# A minibinder against a DUF6036 protein

The target is a DUF6036 domain-containing protein from Thermoleophilia, possibly one domain of it. All structures and binding outcomes here are computed, not measured.

Target sequence: MTPQAEDPDARRPPDVERIFATLAAHDVDYVVVGGLAVQTHGHMRTTFDIDIYPRPTPDNLGRLADALRALEARALNPGSEEIDISAAMLPRATLWQFDSRDGAIDVLHDAPGAPPYEELRAGALVIQLGGLEIAIAGRDDLISMKRAGARPVDLDDLAVLTEPPPPDN

Starting design: PPPKRITIPLEFFKAMVAVANIENREEKKEYIKDAKLSEEERRELLRILGGDREKREEILEIFRELGYEVEEEQ

The predicted pose of the binder on its target:
């Protein structure tokens, strides 16, 4: 048996490039929400899961399940040890928390304060990142989701997202 | 109106992620070094950190160690 050496200080940040590339390779339709979306609107946040809101169709969720398996994802939700990731599994919780080879990924479904997916996608900011296009939830949709969440971190995000704009709009 | 589109340099995006997520200072420094941030990108990173004095000071120290110019006063 070969012992596995792990450096406890070597925990890496999410490899966003590899995660987004894997999602793109599986043709997954999604919008980035949560803390990463807040950062993309110009506000630093100290915690960093990649939060995604996928189009909730069976075909798309099947492609997401394939991408999560390619990332060697494992659900961290209580009671979900050894659950196979599938299109049918993903809608069963509002939030699935995955750990993966490339970092933590949270998958949302029917989240409070979120509009229907097509409206979320239409309002999204599209960023060009290393040859990929990534849809980031728009400011108004992020505000709506944060208000519905009402956790301490949501209230901090809400405060920075609702700061008055500079003069001249 | 057409969807808003912007380009974000990949290595700056990764540095921003690293600063937000990594606790280990030397690992954070390695990511920042690999990003090869421009002067403008370094200013932007510090601006984003404006409300977190301790983390901002850590990043300034890392910039000095990497040979970048640092601002003289707060």
């Amino acid at each position: 048996m070969t012992p596995q050496a792990e450096d406890p200080d070597a925990r890496r940040p999410p490899d966003v490039e590899r995660i987004f590339a894997t999602l793109a390779a599986h043709d997954v339709d999604y919008v980035v929400v949560g803390g990463l979306a807040v950062q993309t609107h110009g506000h630093m946040r100290t915690t960093f899961d990649i939060d995604i809101y996928p189009r909730p169709t069976p075909d798309n969720l099947g492609r997401l399940a394939d991408a999560l398996r390619a990332l060697e994802a494992r659900a961290l939700n209580p009671g979900s040890e050894e659950i196979d990731i599938s299109a049918a599994m993903l809608p069963r919780a509002t939030l699935w928390q995955f750990d993966s080879r490339d970092g933590a990924i949270d998958v949302l479904h029917d989240a409070p304060g979120a509009p229907p997916y097509e409206e979320l996608r239409a309002g999204a900011l599209v960023i060009q990142l290393g040859g990929l296009e990534i849809a980031i939830a728009g400011r108004d949709d992020l505000i709506s989701m944060k208000r519905a969440g009402a956790r301490p971190v949501d209230l901090d995000d809400l405060a920075v997202l609702t700061e008055p704009p500079p003069p001249d709009n | 109106p057409p969807p808003k589109r912007i380009t974000i340099p990949l290595e700056f995006f990764k540095a921003m992620v690293a600063v937000a997520n990594i606790e280990n200072r030397e690992e954070k420094k390695e990511y920042i070094k690999d990003a090869k941030l421009s002067e403008e990108e370094r200013r932007e990173l510090l601006r984003i950190l404006g409300g977190d004095r301790e983390k901002r000071e850590e990043i300034l120290e890392i910039f000095r160690e990497l040979g970048y110019e640092v601002e003289e006063e707060q």

The 74-residue binder pairs its first strand with the target's strand at Val126 and Gln128. Its first helix lies against target Val16, Leu36 and Leu129, and its third reaches target Met44.

## Design 1: K4H/F13K

Binder Lys4 makes a backbone hydrogen bond with target Val126, and binder Phe13 packs against target Val16, Leu36 and Leu129. The K4H/F13K mutation severely compromises predicted affinity, leaving no reliable pose. Burying a charge in that hydrophobic pocket is the likely problem, though His4 may contribute.

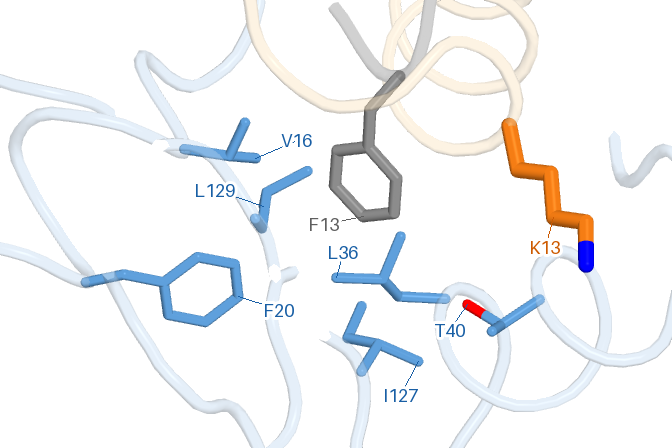
F13K laid onto the earlier pose near target Val16, Leu36 and Leu129, with the old side chain gray, the new orange and target residues blue. The close-ups each come from a single predicted structure, whose polar contacts are dashed; some don't hold up in repeat predictions, and the text doesn't count them.

## Design 2: E27D/L49Y

Binder Glu27 grazes target Asp9 through Arg12, while binder Leu49 rests on target Met44. With E27D/L49Y, modelled binding holds steady, and the starting design stays. Asp27 has no stable contact. Tyr49 still covers Met44, although binder Ile48 stops doing so, suggesting room for a ring here.

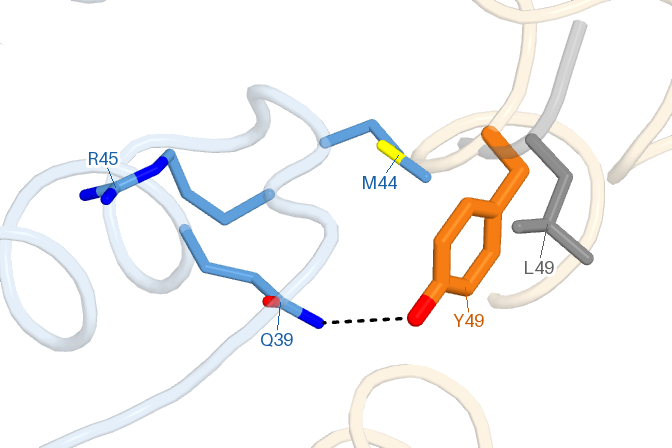
L49Y beside target Gln39, Met44 and Arg45.

## Design 3: I8T/L10Q

Binder Ile8 lies against target Ile127 and Leu129 and pairs its backbone with Gln128. Binder Leu10 meets target Glu17, Leu129 and Gly130. When I8T/L10Q is applied, predicted binding weakens sharply, and no dependable pose emerges. Both changes put polar groups against a hydrophobic surface, so either could be responsible.

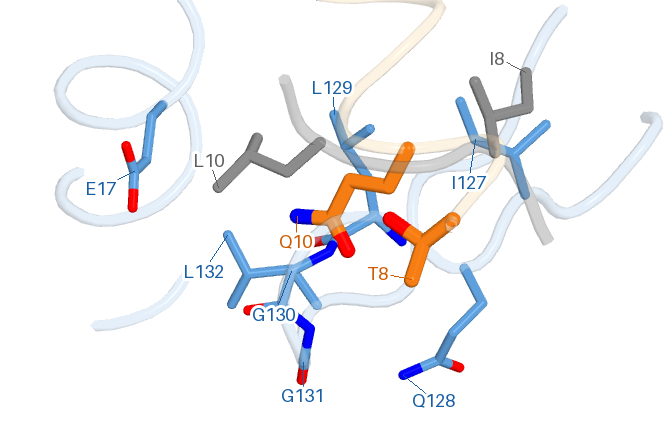
I8T/L10Q laid onto the earlier pose near target Glu17, Ile127 and Leu129.

## Design 4: I6E/A20G

Binder Ile6 touches target Leu125 and Ile127, its backbone bonded to Val126 and Gln128. Binder Ala20 skims target Gln39 and Met44 through Thr47. The I6E/A20G mutation spares predicted affinity and is not adopted. Glu6 loses the packing but keeps the backbone bonds, which may matter more. Gly20 remains peripheral, and binder Ile48 slips off target Met44.

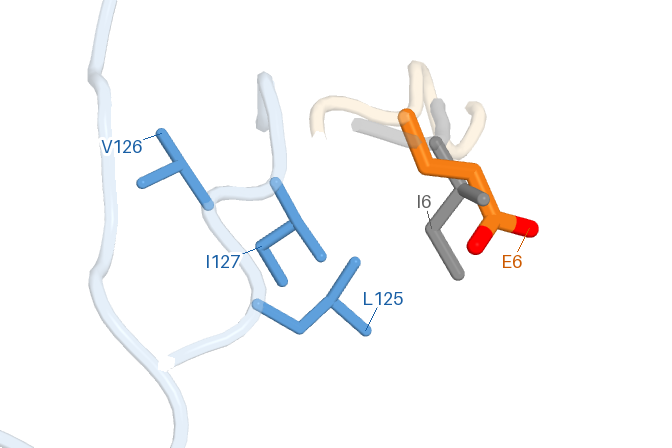
I6E beside target Leu125, Val126 and Ile127.

## Design 5: F13Y/G51H

Binder Phe13 occupies the target's Val16, Leu36 and Leu129 pocket, while binder Gly51 has no lasting contact. With F13Y/G51H, modelled binding rises, making this the best design so far. Tyr13 keeps those contacts, adds target Ile127 and Thr40, and hydrogen-bonds to Thr40. Binder Met16 also gains a backbone hydrogen bond to target Gln39. His51 finds no steady partner, so the gain plausibly comes from a hydroxyl meeting the pocket's polar spot, though the changes are not separated.

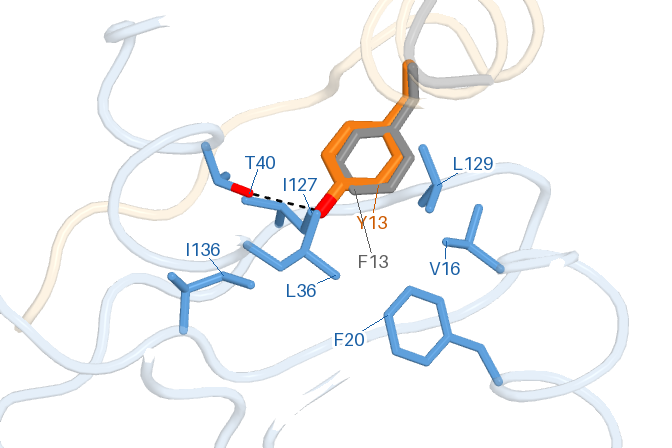
F13Y among target Val16, Leu36, Thr40, Ile127 and Leu129.

## Design 6: A20G/N21A

Binder Ala20 now makes a backbone hydrogen bond to target Thr46. Binder Asn21 touches target Pro13 and Thr47 and hydrogen-bonds to the backbone of Thr47 and Phe48. When A20G/N21A is applied, binding should strengthen, and both changes carry forward. Those hydrogen bonds go: Gly20 only brushes the target, and Ala21 sits against Pro13 and Phe48. Smaller residues may let the helix settle better, but the contacts do not explain the gain.

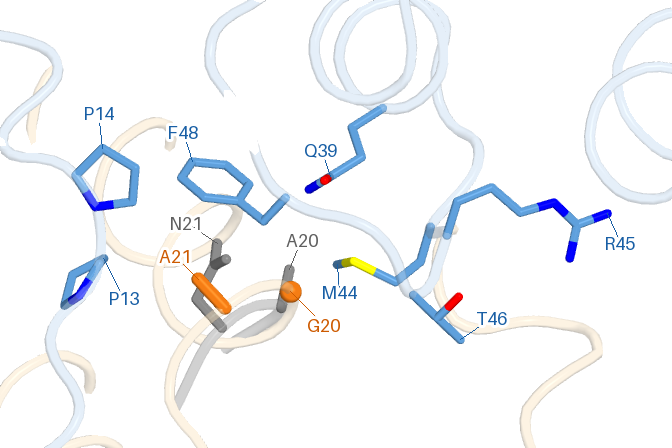
A20G/N21A near target Pro13, Thr46 and Phe48.

## Design 7: P3L

Binder Pro3 lightly touches target Ala124 and Val126. The P3L mutation leaves predicted affinity about the same and is not kept. Leu3 makes no sustained contact, so this position seems to contribute little.

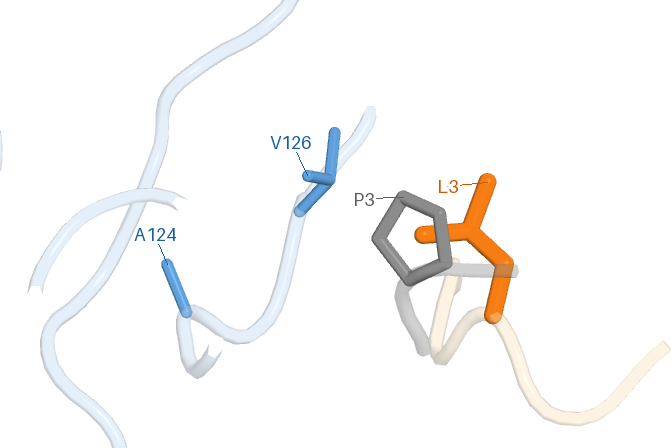
P3L near target Ala124 and Val126.

## Design 8: I6E

Binder Ile6 still packs against target Leu125 and Ile127 and pairs with Val126 and Gln128. With I6E alone, modelled binding holds steady, and Ile6 stays. Glu6 loses Ile127 but retains Leu125 and the backbone bonds. Strand pairing uses main-chain atoms, which probably explains the tolerance.

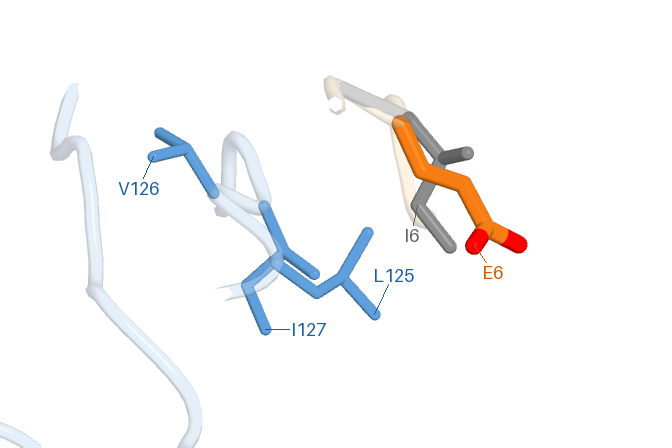
I6E against target Leu125, Val126 and Ile127.

## Design 9: K14R/Y31F

Binder Lys14 forms a salt bridge with target Glu17, and binder Tyr31 leans on target Pro13. When K14R/Y31F is applied, binding should weaken, so the pair is dropped. Arg14 keeps the bridge and also packs against Glu17, while Phe31 still meets Pro13. These contacts leave the decline unexplained.

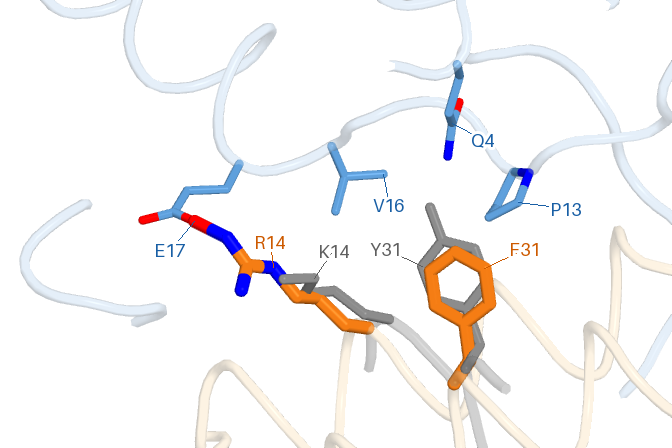
K14R/Y31F near target Pro13, Val16 and Glu17.

## Design 10: I6L/V19A

Binder Ile6 lies on target Leu125 and Ile127, and binder Val19 on target Met44. The I6L/V19A mutation compromises predicted affinity and is set aside. Leu6 keeps only its backbone bonds, and Ala19 loses Met44. New contacts from binder Glu23 to target Phe48 and binder Lys55 to target Thr46 do not compensate. Since glutamate is tolerated at position 6, shortening Val19 is the likelier cause.

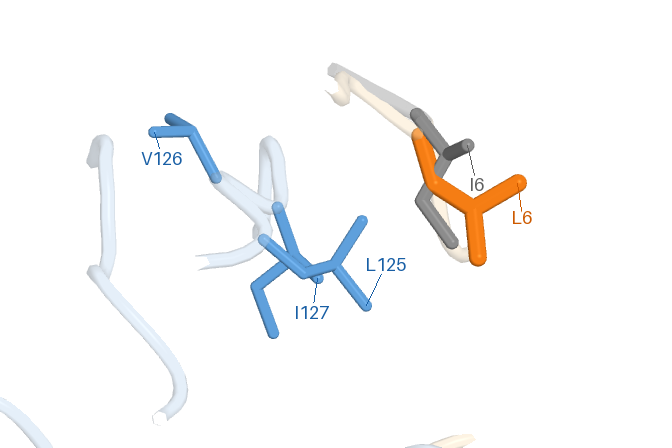
I6L beside target Leu125, Val126 and Ile127.

## Design 11: T7N/H51M

Binder Thr7 rests against target Gln128, and binder His51 grazes target Glu163. With T7N/H51M, modelled binding is about unchanged, and neither change is kept. Asn7 only skims Gln128, and Met51 has no regular partner. Both original contacts appear dispensable at this stage.

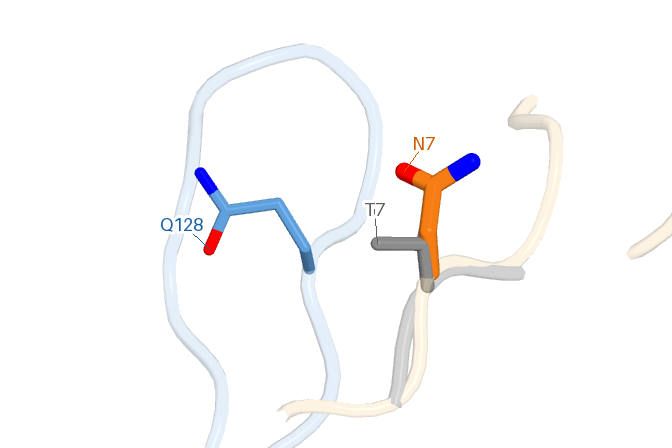
T7N beside target Gln128.

## Design 12: Y13I/L49F

Binder Tyr13 fills the target pocket and hydrogen-bonds to Thr40, while binder Leu49 covers target Met44. When Y13I/L49F is applied, predicted binding falls steeply, with no trustworthy pose, and the pair is discarded. A ring at position 49 is tolerated in design 2, which points toward Ile13. Though hydrophobic, isoleucine probably lacks the reach and flat face this pocket needs.

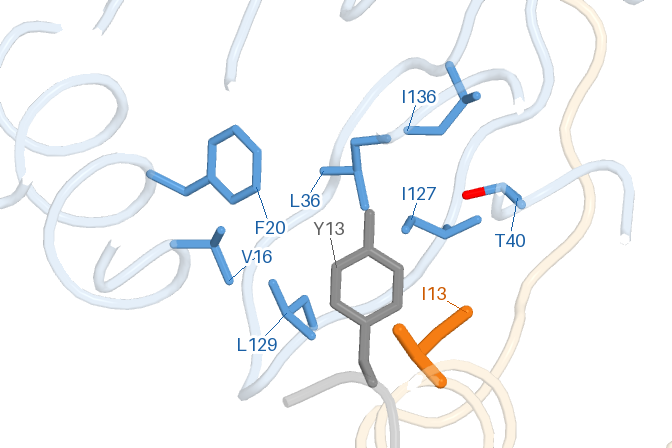
Y13I among target Val16, Leu36, Thr40 and Leu129.

## Design 13: G50R

Binder Gly50 sits in a loop without steady target contact. The G50R mutation boosts predicted affinity and joins the best design so far. Arg50 hydrogen-bonds to the backbone of target Gly42. Its long side chain likely extends the interface by reaching a carbonyl that glycine cannot.

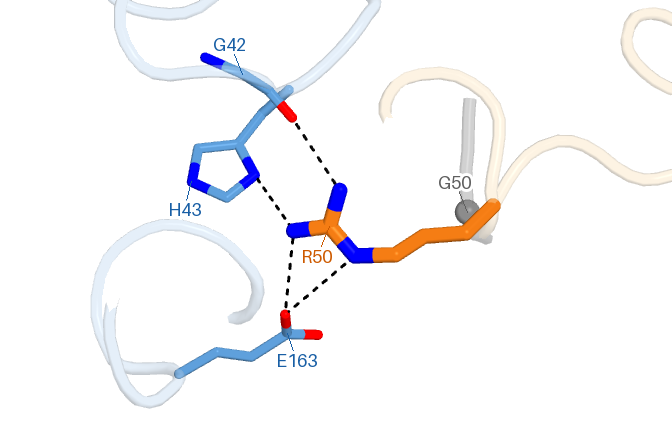
G50R near target Gly42, His43 and Glu163.

## Design 14: I48M/L60I

Binder Ile48 now packs against target Gly42 and Met44 and shares a backbone hydrogen bond with Met44. Binder Leu60 has no stable target contact. With I48M/L60I, modelled binding rises, and both changes are kept. Met48 has the same partners, and Ile60 still has none. Flexible methionine might fit the loop better, or Ile60 might adjust the binder's fold, but the contacts cannot tell.

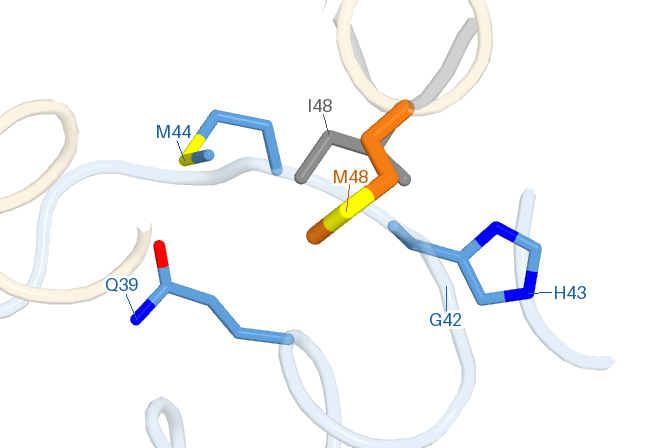
I48M beside target Gly42, His43 and Met44.

## Design 15: R5D/A18G

Binder Arg5 lies on target Val126 and forms a salt bridge with Glu133. Binder Ala18 brushes target Pro13. When R5D/A18G is applied, binding should weaken, and the best design so far stands. Asp5 puts a negative charge near Glu133, plausibly turning attraction into repulsion. Gly18 still brushes Pro13 but could also loosen the helix.

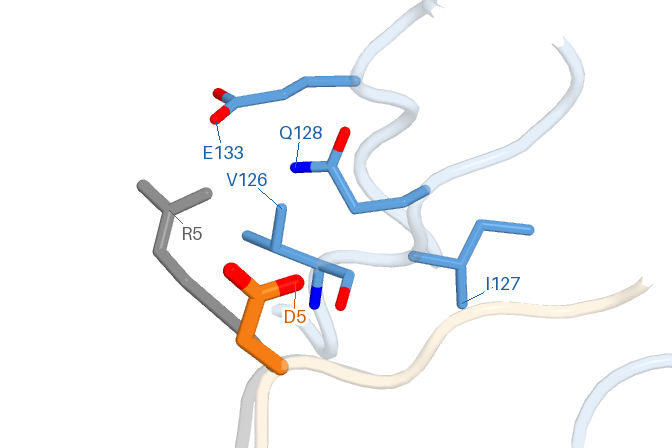
R5D near target Val126 and Glu133.

## Design 16: K14A

Binder Lys14 pairs with target Glu17 through a salt bridge. The K14A mutation greatly compromises predicted affinity and is not retained. Ala14 makes no lasting contact. This lone change suggests that the bridge is important, although design 9 indicates that keeping it is not sufficient.

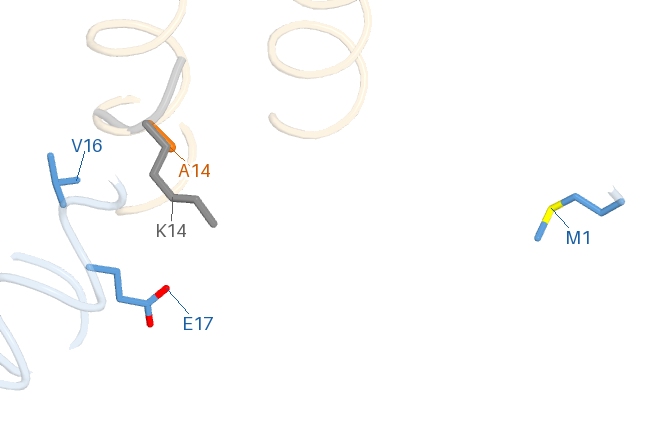
K14A near target Val16 and Glu17.

## What this target wants

Design 14 is the overall best, carrying F13Y/A20G/N21A/I48M/G50R/G51H/L60I. It is predicted to bind far better than the start, with a confidently modelled interface.

Final sequence: PPPKRITIPLEFYKAMVAVGAIENREEKKEYIKDAKLSEEERRELLRMLRHDREKREEIIEIFRELGYEVEEEQ

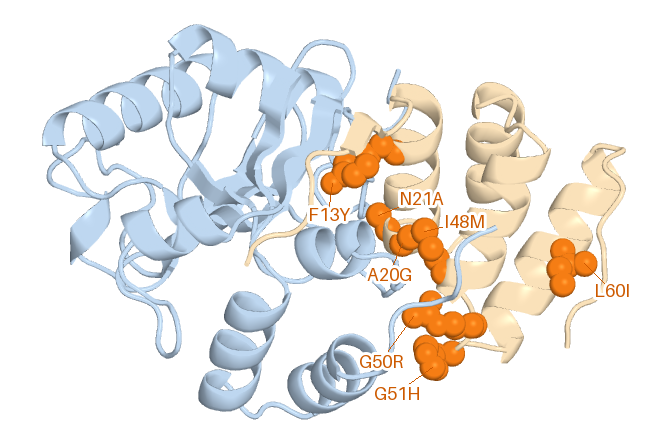
The final complex, with the target pale blue, the binder pale orange and changed side chains as orange spheres.

The predictions favor an aromatic at binder position 13, with tyrosine able to fill the hydrophobic pocket and bond to target Thr40. They favor hydrophobic residues at binder positions 8 and 10, beside target Ile127 and Leu129, and backbone pairing with target Val126 and Gln128. Binder Lys14 and Arg5 supply positive charges for target Glu17 and Glu133.

Along the target loop from Gly42 to Phe48, the favored binder has nonpolar Val19, Met48 and Leu49 around Met44, small residues at 20 and 21, and Arg50 bonding to Gly42 and His43. Binder positions 3, 7 and 51 tolerate the changes tried, and position 6 accepts glutamate.

The predictions argue against lysine or isoleucine at binder position 13, polar residues at 8 and 10 together, an acid at 5, and shortening Val19 or Lys14. Of these warnings, only the one for Lys14 rests on an isolated change.